Sequence changes in a minibinder against a carrier domain-containing protein

The target was a carrier domain-containing protein from Alphaproteobacteria: MADLNESYIIDLRRALVEAICMVSAQRQEAASGNKGDTLFIGSAEVSEVLVLLLSEFVEGVPDLRTPADVRRMSDIIGKKIRLNIADIRRGRTETGARPTSSIVIRGN

The starting minibinder was: MSKKIVIAAIVAFTYLMSGMTEEEAEEYAEELLEKYGIDKKDPEFWKIFKKYLEQGGKNLVLKN

Co-folded model of the target and the binder:
Amino acid sequence: MADLNESYIIDLRRALVEAICMVSAQRQEAASGNKGDTLFIGSAEVSEVLVLLLSEFVEGVPDLRTPADVRRMSDIIGKKIRLNIADIRRGRTETGARPTSSIVIRGN
Amino acid sequence: MSKKIVIAAIVAFTYLMSGMTEEEAEEYAEELLEKYGIDKKDPEFWKIFKKYLEQGGKNLVLKN
């Protein structure tokens, strides 16, 4: 397996966060007319989109052929999510401003 | 919502979600200010940005 391109990942993550915030702000402006200094992000909708995109990219993996392969990949992703949530919570307890880990998906 | 507030939110959200240092976050904020045509020395932006960082992103609310 080739190493992941970390600079590409950083660029993608930044672009995705920017898009999420910009779309959220545009919709919030349309609904409430630019009141306040708080940006509201629809976390359920964002999560739904991220899961759909993830599923589309994972489906295209050539080594993912059987239902058992799909279940194994789903288990790997689930564990990564749990570990990332733990890291996020630990960071909040320590300072409330600590960086969180990102979700990184590896084949196999 | 003003572009300055949105840019501050983008950088604060990225900073809180990654291993970015405060210096890296300031550099990223300058990149976004330039991208959106705002003076990199704009004092209003840096006041907003500092406020976001101090509050731990409380001005960035996740809704269900």

All structures and effects of sequence changes were inferred from computer predictions, not measured.

1. The first variant changed the binder from V to I at position 6 and L to M at position 62. V6, in the first helix, lay against target A25, while L62, in the strand, grazed target I41 and S43. Predicted binding was about the same, so the parent sequence stayed. I6 also reached target M22, and M62 settled against target I41, S43 and I105, but the extra contact brought no clear benefit.

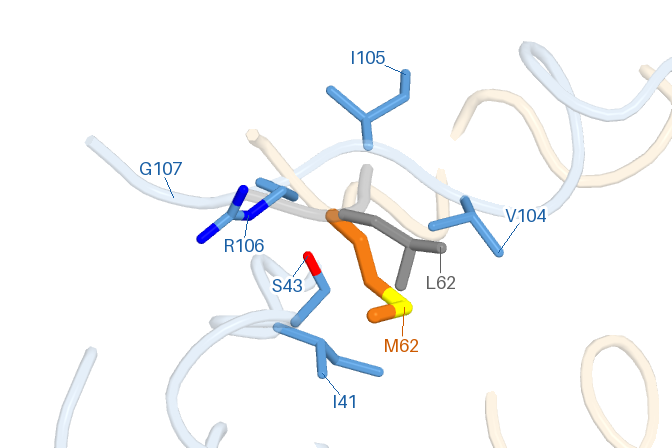
L to M at position 62, with the old side chain gray, the new one orange and target residues, including I41, S43 and I105, blue. Dashes in these pictures mark polar contacts in a single prediction; the text goes by what most predictions agree on, which may be fewer bonds.

2. Next came I to W at position 10 and S to L at position 18, both in the first helix. Binder I10 rested on target E18, C21 and M22, and S18 brushed target R13. This variant was predicted to bind worse and was dropped. It could not be placed reliably; tryptophan may have been too bulky, though the leucine could also have been responsible.

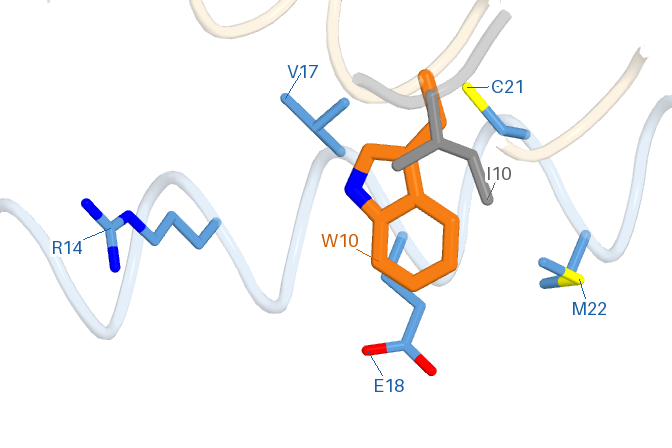
I to W at position 10, near target E18, C21 and M22.

3. T to K at position 14 was paired with S to T at position 18. Binder T14 lightly touched target R14 and V17, and S18 skimmed target R13. The modelled interface deteriorated, leaving the parent sequence in place. No dependable arrangement emerged, but a lysine beside the target's arginines could have caused charge repulsion.

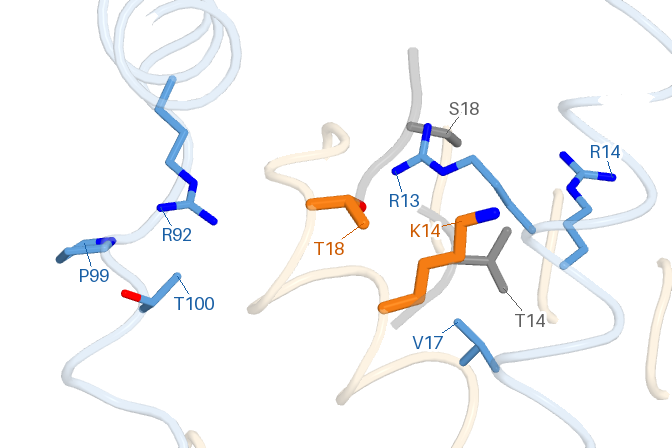
T to K at position 14 and S to T at position 18, near target R13, R14 and V17.

4. This variant combined I to M at position 5, which lay against target D37, with L to K at position 62, at the edge of target I41 and S43. The modelled interaction hardly changed, and neither change was kept. M5 still met target D37 and K62 only grazed target F40, so little seemed to be gained or lost.

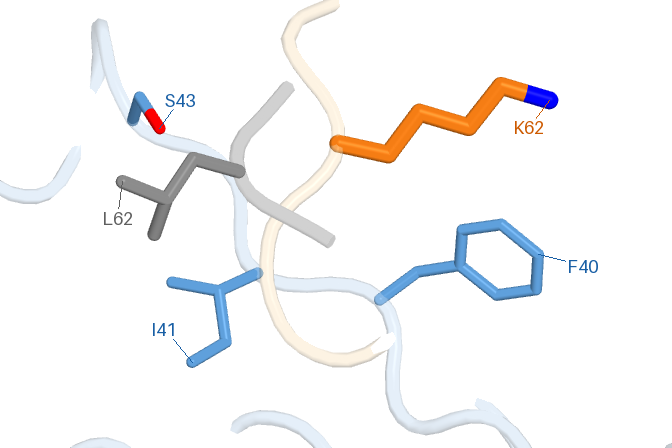
L to K at position 62, near target F40, I41 and S43.

5. M to S at position 17 came with Y to E at position 28. The backbone of binder M17 hydrogen-bonded to target R13, and Y28, in the second helix, leaned on target R14. The pair was predicted to weaken binding and was discarded. The binder's placement was uncertain, but losing large side chains beside the arginines may have cost more than a negative charge could repay.

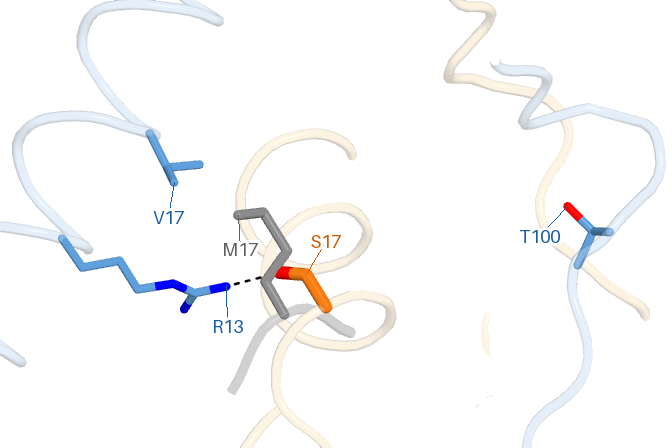
M to S at position 17, near target R13, V17 and T100.

6. L to H at position 16 replaced a first-helix leucine touching target A97. Predicted binding stayed level, and the parent sequence was retained. The binder shifted, leaving H16 in faint contact with target I103, which suggested that the leucine's contact was dispensable.

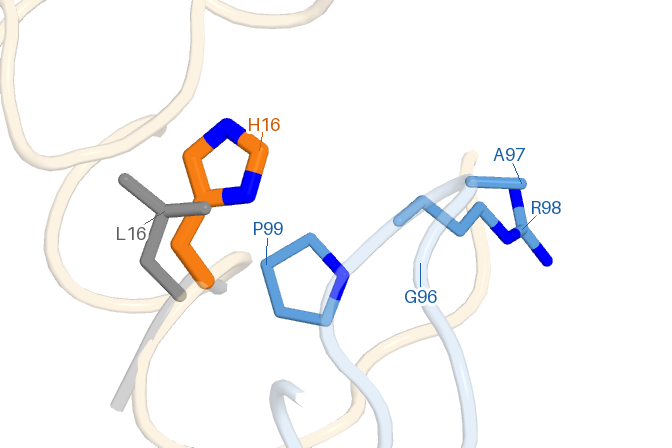
L to H at position 16, near target G96, A97, R98 and P99.

7. N to S at position 64 altered the binder's last residue, which just reached target S43. The modelled interface was about as good as before, and the change was not kept. The binder moved and S64 brushed target S43 and I105, one loosely engaged polar residue apparently serving as well as another.

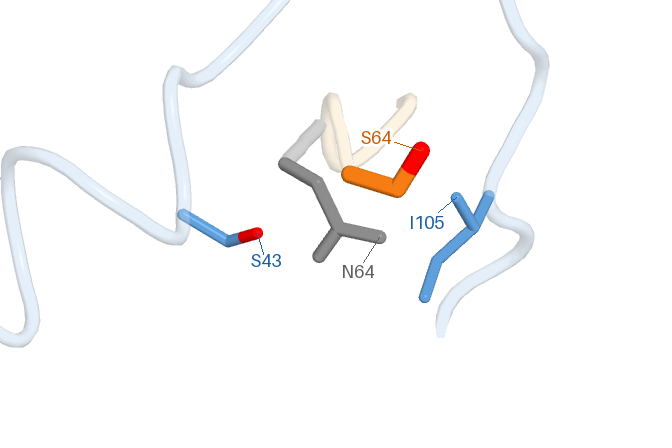
N to S at position 64, near target S43 and I105.

8. K to N at position 35 was combined with L to D at position 60. K35, in the binder's second helix, formed a salt bridge with target E18, while L60, in the strand, skimmed target L39 and I41. The changes were predicted to destabilize the complex and were dropped. Without a reliable structure, two explanations remained plausible: the loss of the salt bridge, and a charge placed beside hydrophobic side chains.

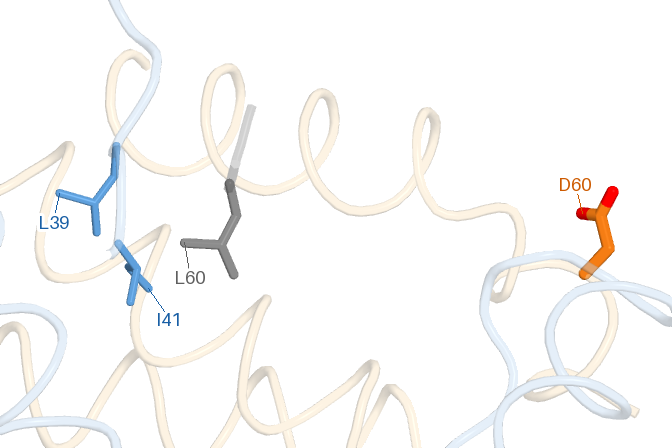
L to D at position 60, laid onto the parent's pose near target L39 and I41.

9. S to E at position 18 replaced the serine in marginal contact with target R13. This variant was predicted to bind better and became the parent sequence. Binder E18 lay along target R13 and formed salt bridges with target R13 and R14, so complementary charge probably explained the gain. The binder also shifted, bringing V6 against target M22 and T14 against target R14, while M17 lost its backbone hydrogen bond.

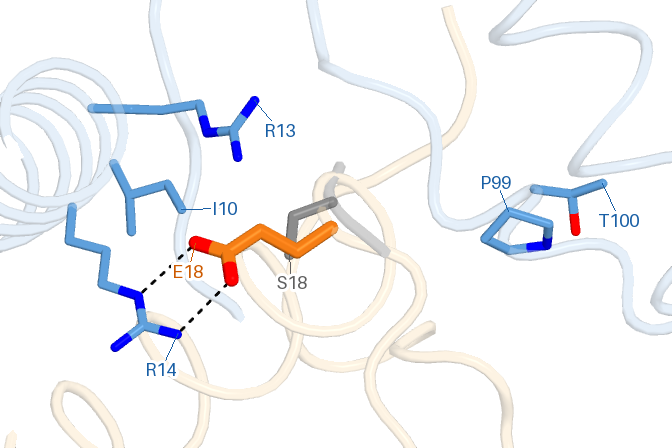
S to E at position 18, near target I10, R13 and R14.

10. M to L at position 20 accompanied L to M at position 60. M20, in a binder loop, grazed target R14, and L60 grazed target L39. The modelled interaction was no stronger or weaker, so the parent sequence stood. L20 stayed near target R14, and M60 made only glancing contacts around target L39, I41 and I103. Binder F13 lost target I41 and K51 lost its salt bridge to target D37, yet these hydrophobic swaps appeared tolerated.

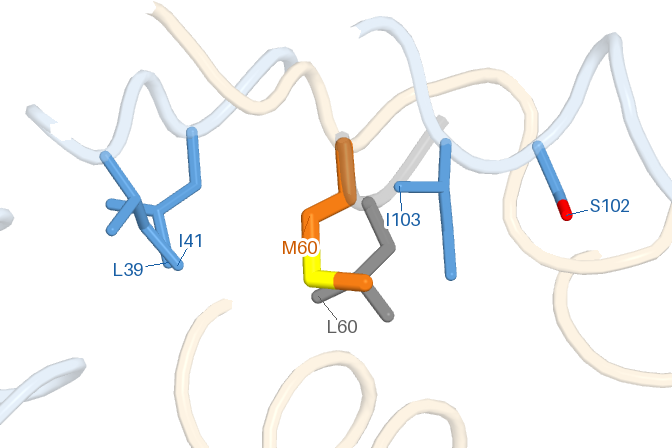
L to M at position 60, near target L39, I41 and I103.

11. Y to D at position 28 was joined by K to Q at position 63. Binder Y28 rested on target R14, whereas K63 had no consistent partner in this parent sequence. The variant was predicted to bind far worse and was rejected. It had no trustworthy placement, but this was the second setback involving an acidic residue at position 28, suggesting that the aromatic ring mattered against the arginine.

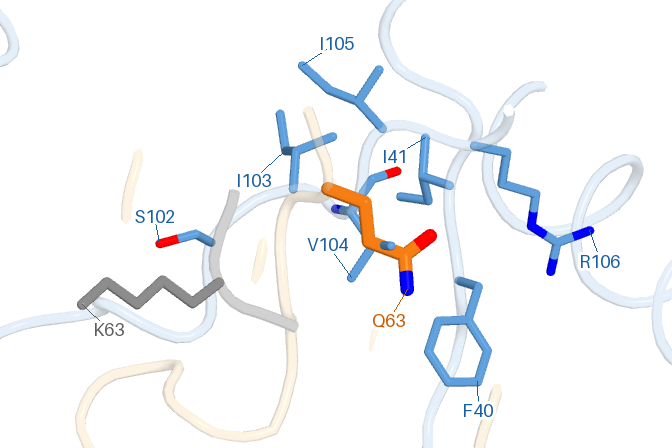
K to Q at position 63, laid onto the parent's pose near target F40 and I41.

12. L to Y at position 62 changed a strand residue that then lacked any stable target contact. Predicted binding was essentially unchanged, and leucine stayed. Y62 reached target I41, S43, S101 and S102, but binder F13 parted from target I41 and K51 lost its salt bridge to target D37, perhaps cancelling the gain.

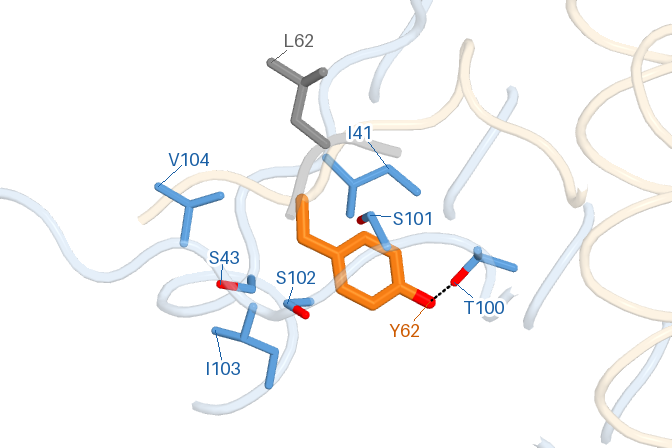
L to Y at position 62, with the old binder laid onto the new pose near target I41, S43, S101 and S102.

13. F to Y at position 13 added a hydroxyl to a first-helix ring lying against target V17 and I41. The modelled interface improved, making this the parent sequence. In the shifted complex, Y13 retained only target V17, while binder I10 lost target M22 and T14 lost target R14. These contacts did not explain the improvement.

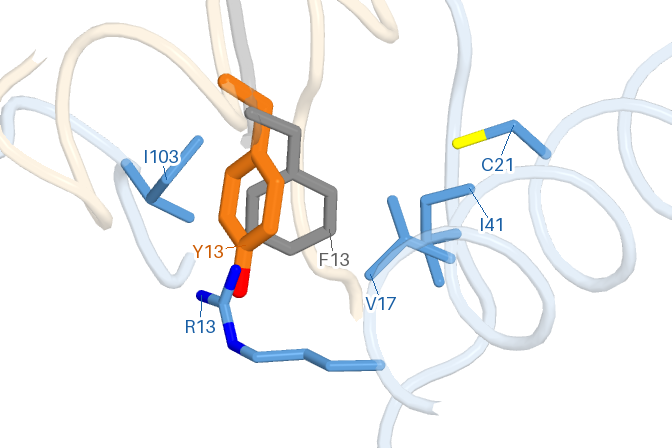
F to Y at position 13, near target R13, V17, C21 and I41.

14. I to K at position 5 was tried with K to Q at position 63. Binder I5 touched target D37, while K63 by then lay against target F40 and hydrogen-bonded through its backbone to target I41 and S43. The pair was predicted to strengthen binding, and both changes were carried forward. K5 formed a salt bridge with target D37 and a hydrogen bond to the backbone of target G36, while Q63 preserved the old contacts. Binder Y52 moved its hydrogen bond from the backbone of target D37 to the side chain, and L60 traded target I41 for C21. The new charge pair was a plausible cause, although neither change was tested alone.

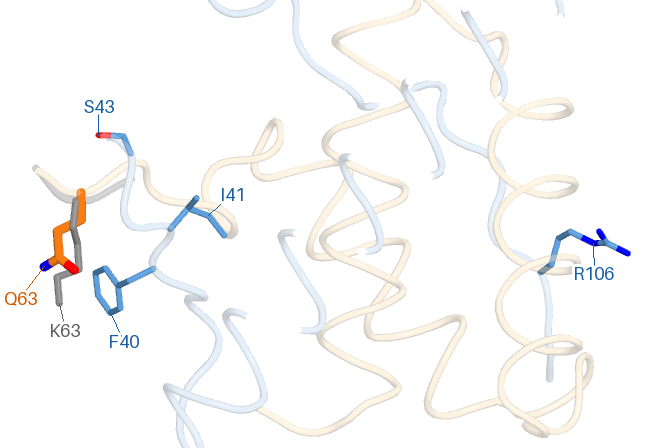
K to Q at position 63, near target F40, I41 and S43.

15. L to D at position 53 affected a third-helix residue with no regular target contact. The modelled interaction got weaker, and the change was discarded. D53 only brushed target S101 as the binder shifted. Binder L60 exchanged target L39 for I41, L16 reached target I103, and binder E18 bridged to target R13. The contacts gave no clear explanation, but aspartate favors helices less than leucine does and may have unsettled the binder's fold.

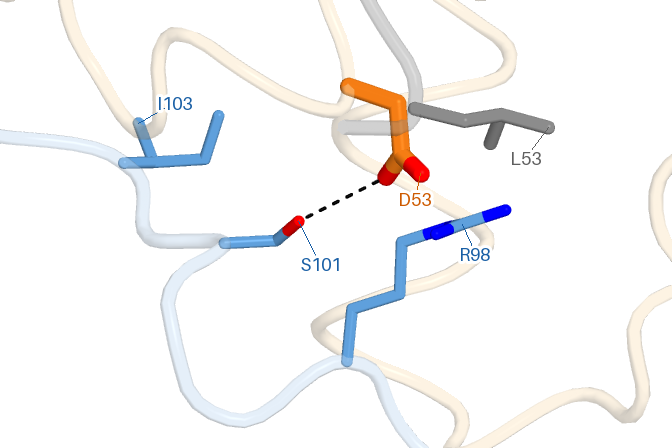
L to D at position 53, near target R98, S101 and I103.

16. E to K at position 30 reversed a second-helix charge that made no lasting contact with the target. Predicted binding held steady, so the parent sequence remained. Although binder E18 regained its salt bridge to target R13, K30 found no partner, which probably explained why its charge mattered little.

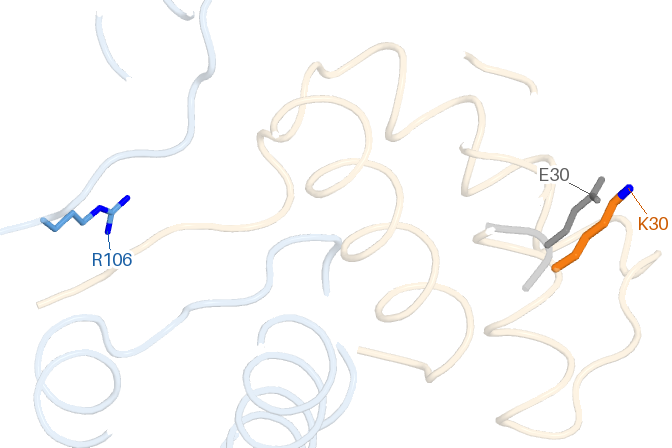
E to K at position 30, shown with target R106.

17. L to F at position 62 enlarged a side chain that by then rested on target I41. The modelled interface neither improved nor deteriorated appreciably, and leucine was kept. The binder shifted, but F62 met the same residue, consistent with a position tolerant of varied side chains.

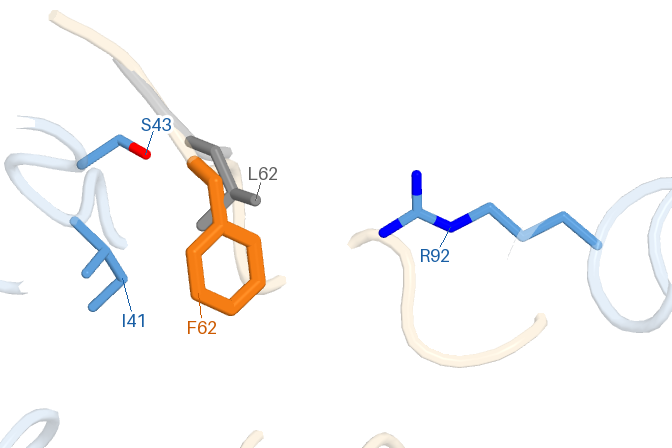
L to F at position 62, near target I41, S43 and R92.

The best design was variant 14, which was predicted to bind far better than the start. It carried I to K at position 5, F to Y at position 13, S to E at position 18 and K to Q at position 63, and its interface was modelled with confidence.

Its sequence was: MSKKKVIAAIVAYTYLMEGMTEEEAEEYAEELLEKYGIDKKDPEFWKIFKKYLEQGGKNLVLQN

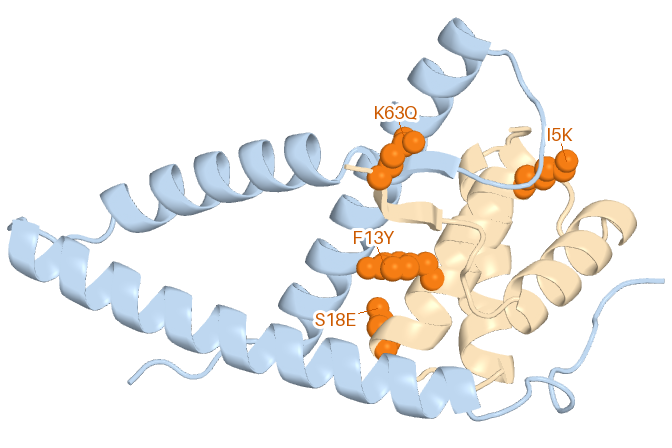
The whole final complex, with the target pale blue, the binder pale orange and side chains that differ from the start as orange spheres.

Overall, the predictions favored a first helix with a largely hydrophobic middle and complementary charges at its ends. Binder V6, I10 and Y13 covered the target helix from V17 to A25, with tyrosine preferred to phenylalanine at position 13. Glutamate at position 18 faced target R13 and R14, and lysine at position 5 joined binder K51 and Y52 around target D37. The second helix supplied aromatic Y28 against target R14, and K35 and Y36 against target E18. The binder's strand paired with target L39, I41 and S43 through the backbones of V61 and Q63, with hydrophobic L60 alongside, while larger side chains at position 62 added no clear benefit.

The predictions disfavored aspartate at binder position 53. With less certainty, because these changes came in pairs, they also argued against tryptophan at position 10, lysine at 14, serine at 17, leucine or threonine at 18, acidic residues at 28 or 60, and giving up the lysine at 35.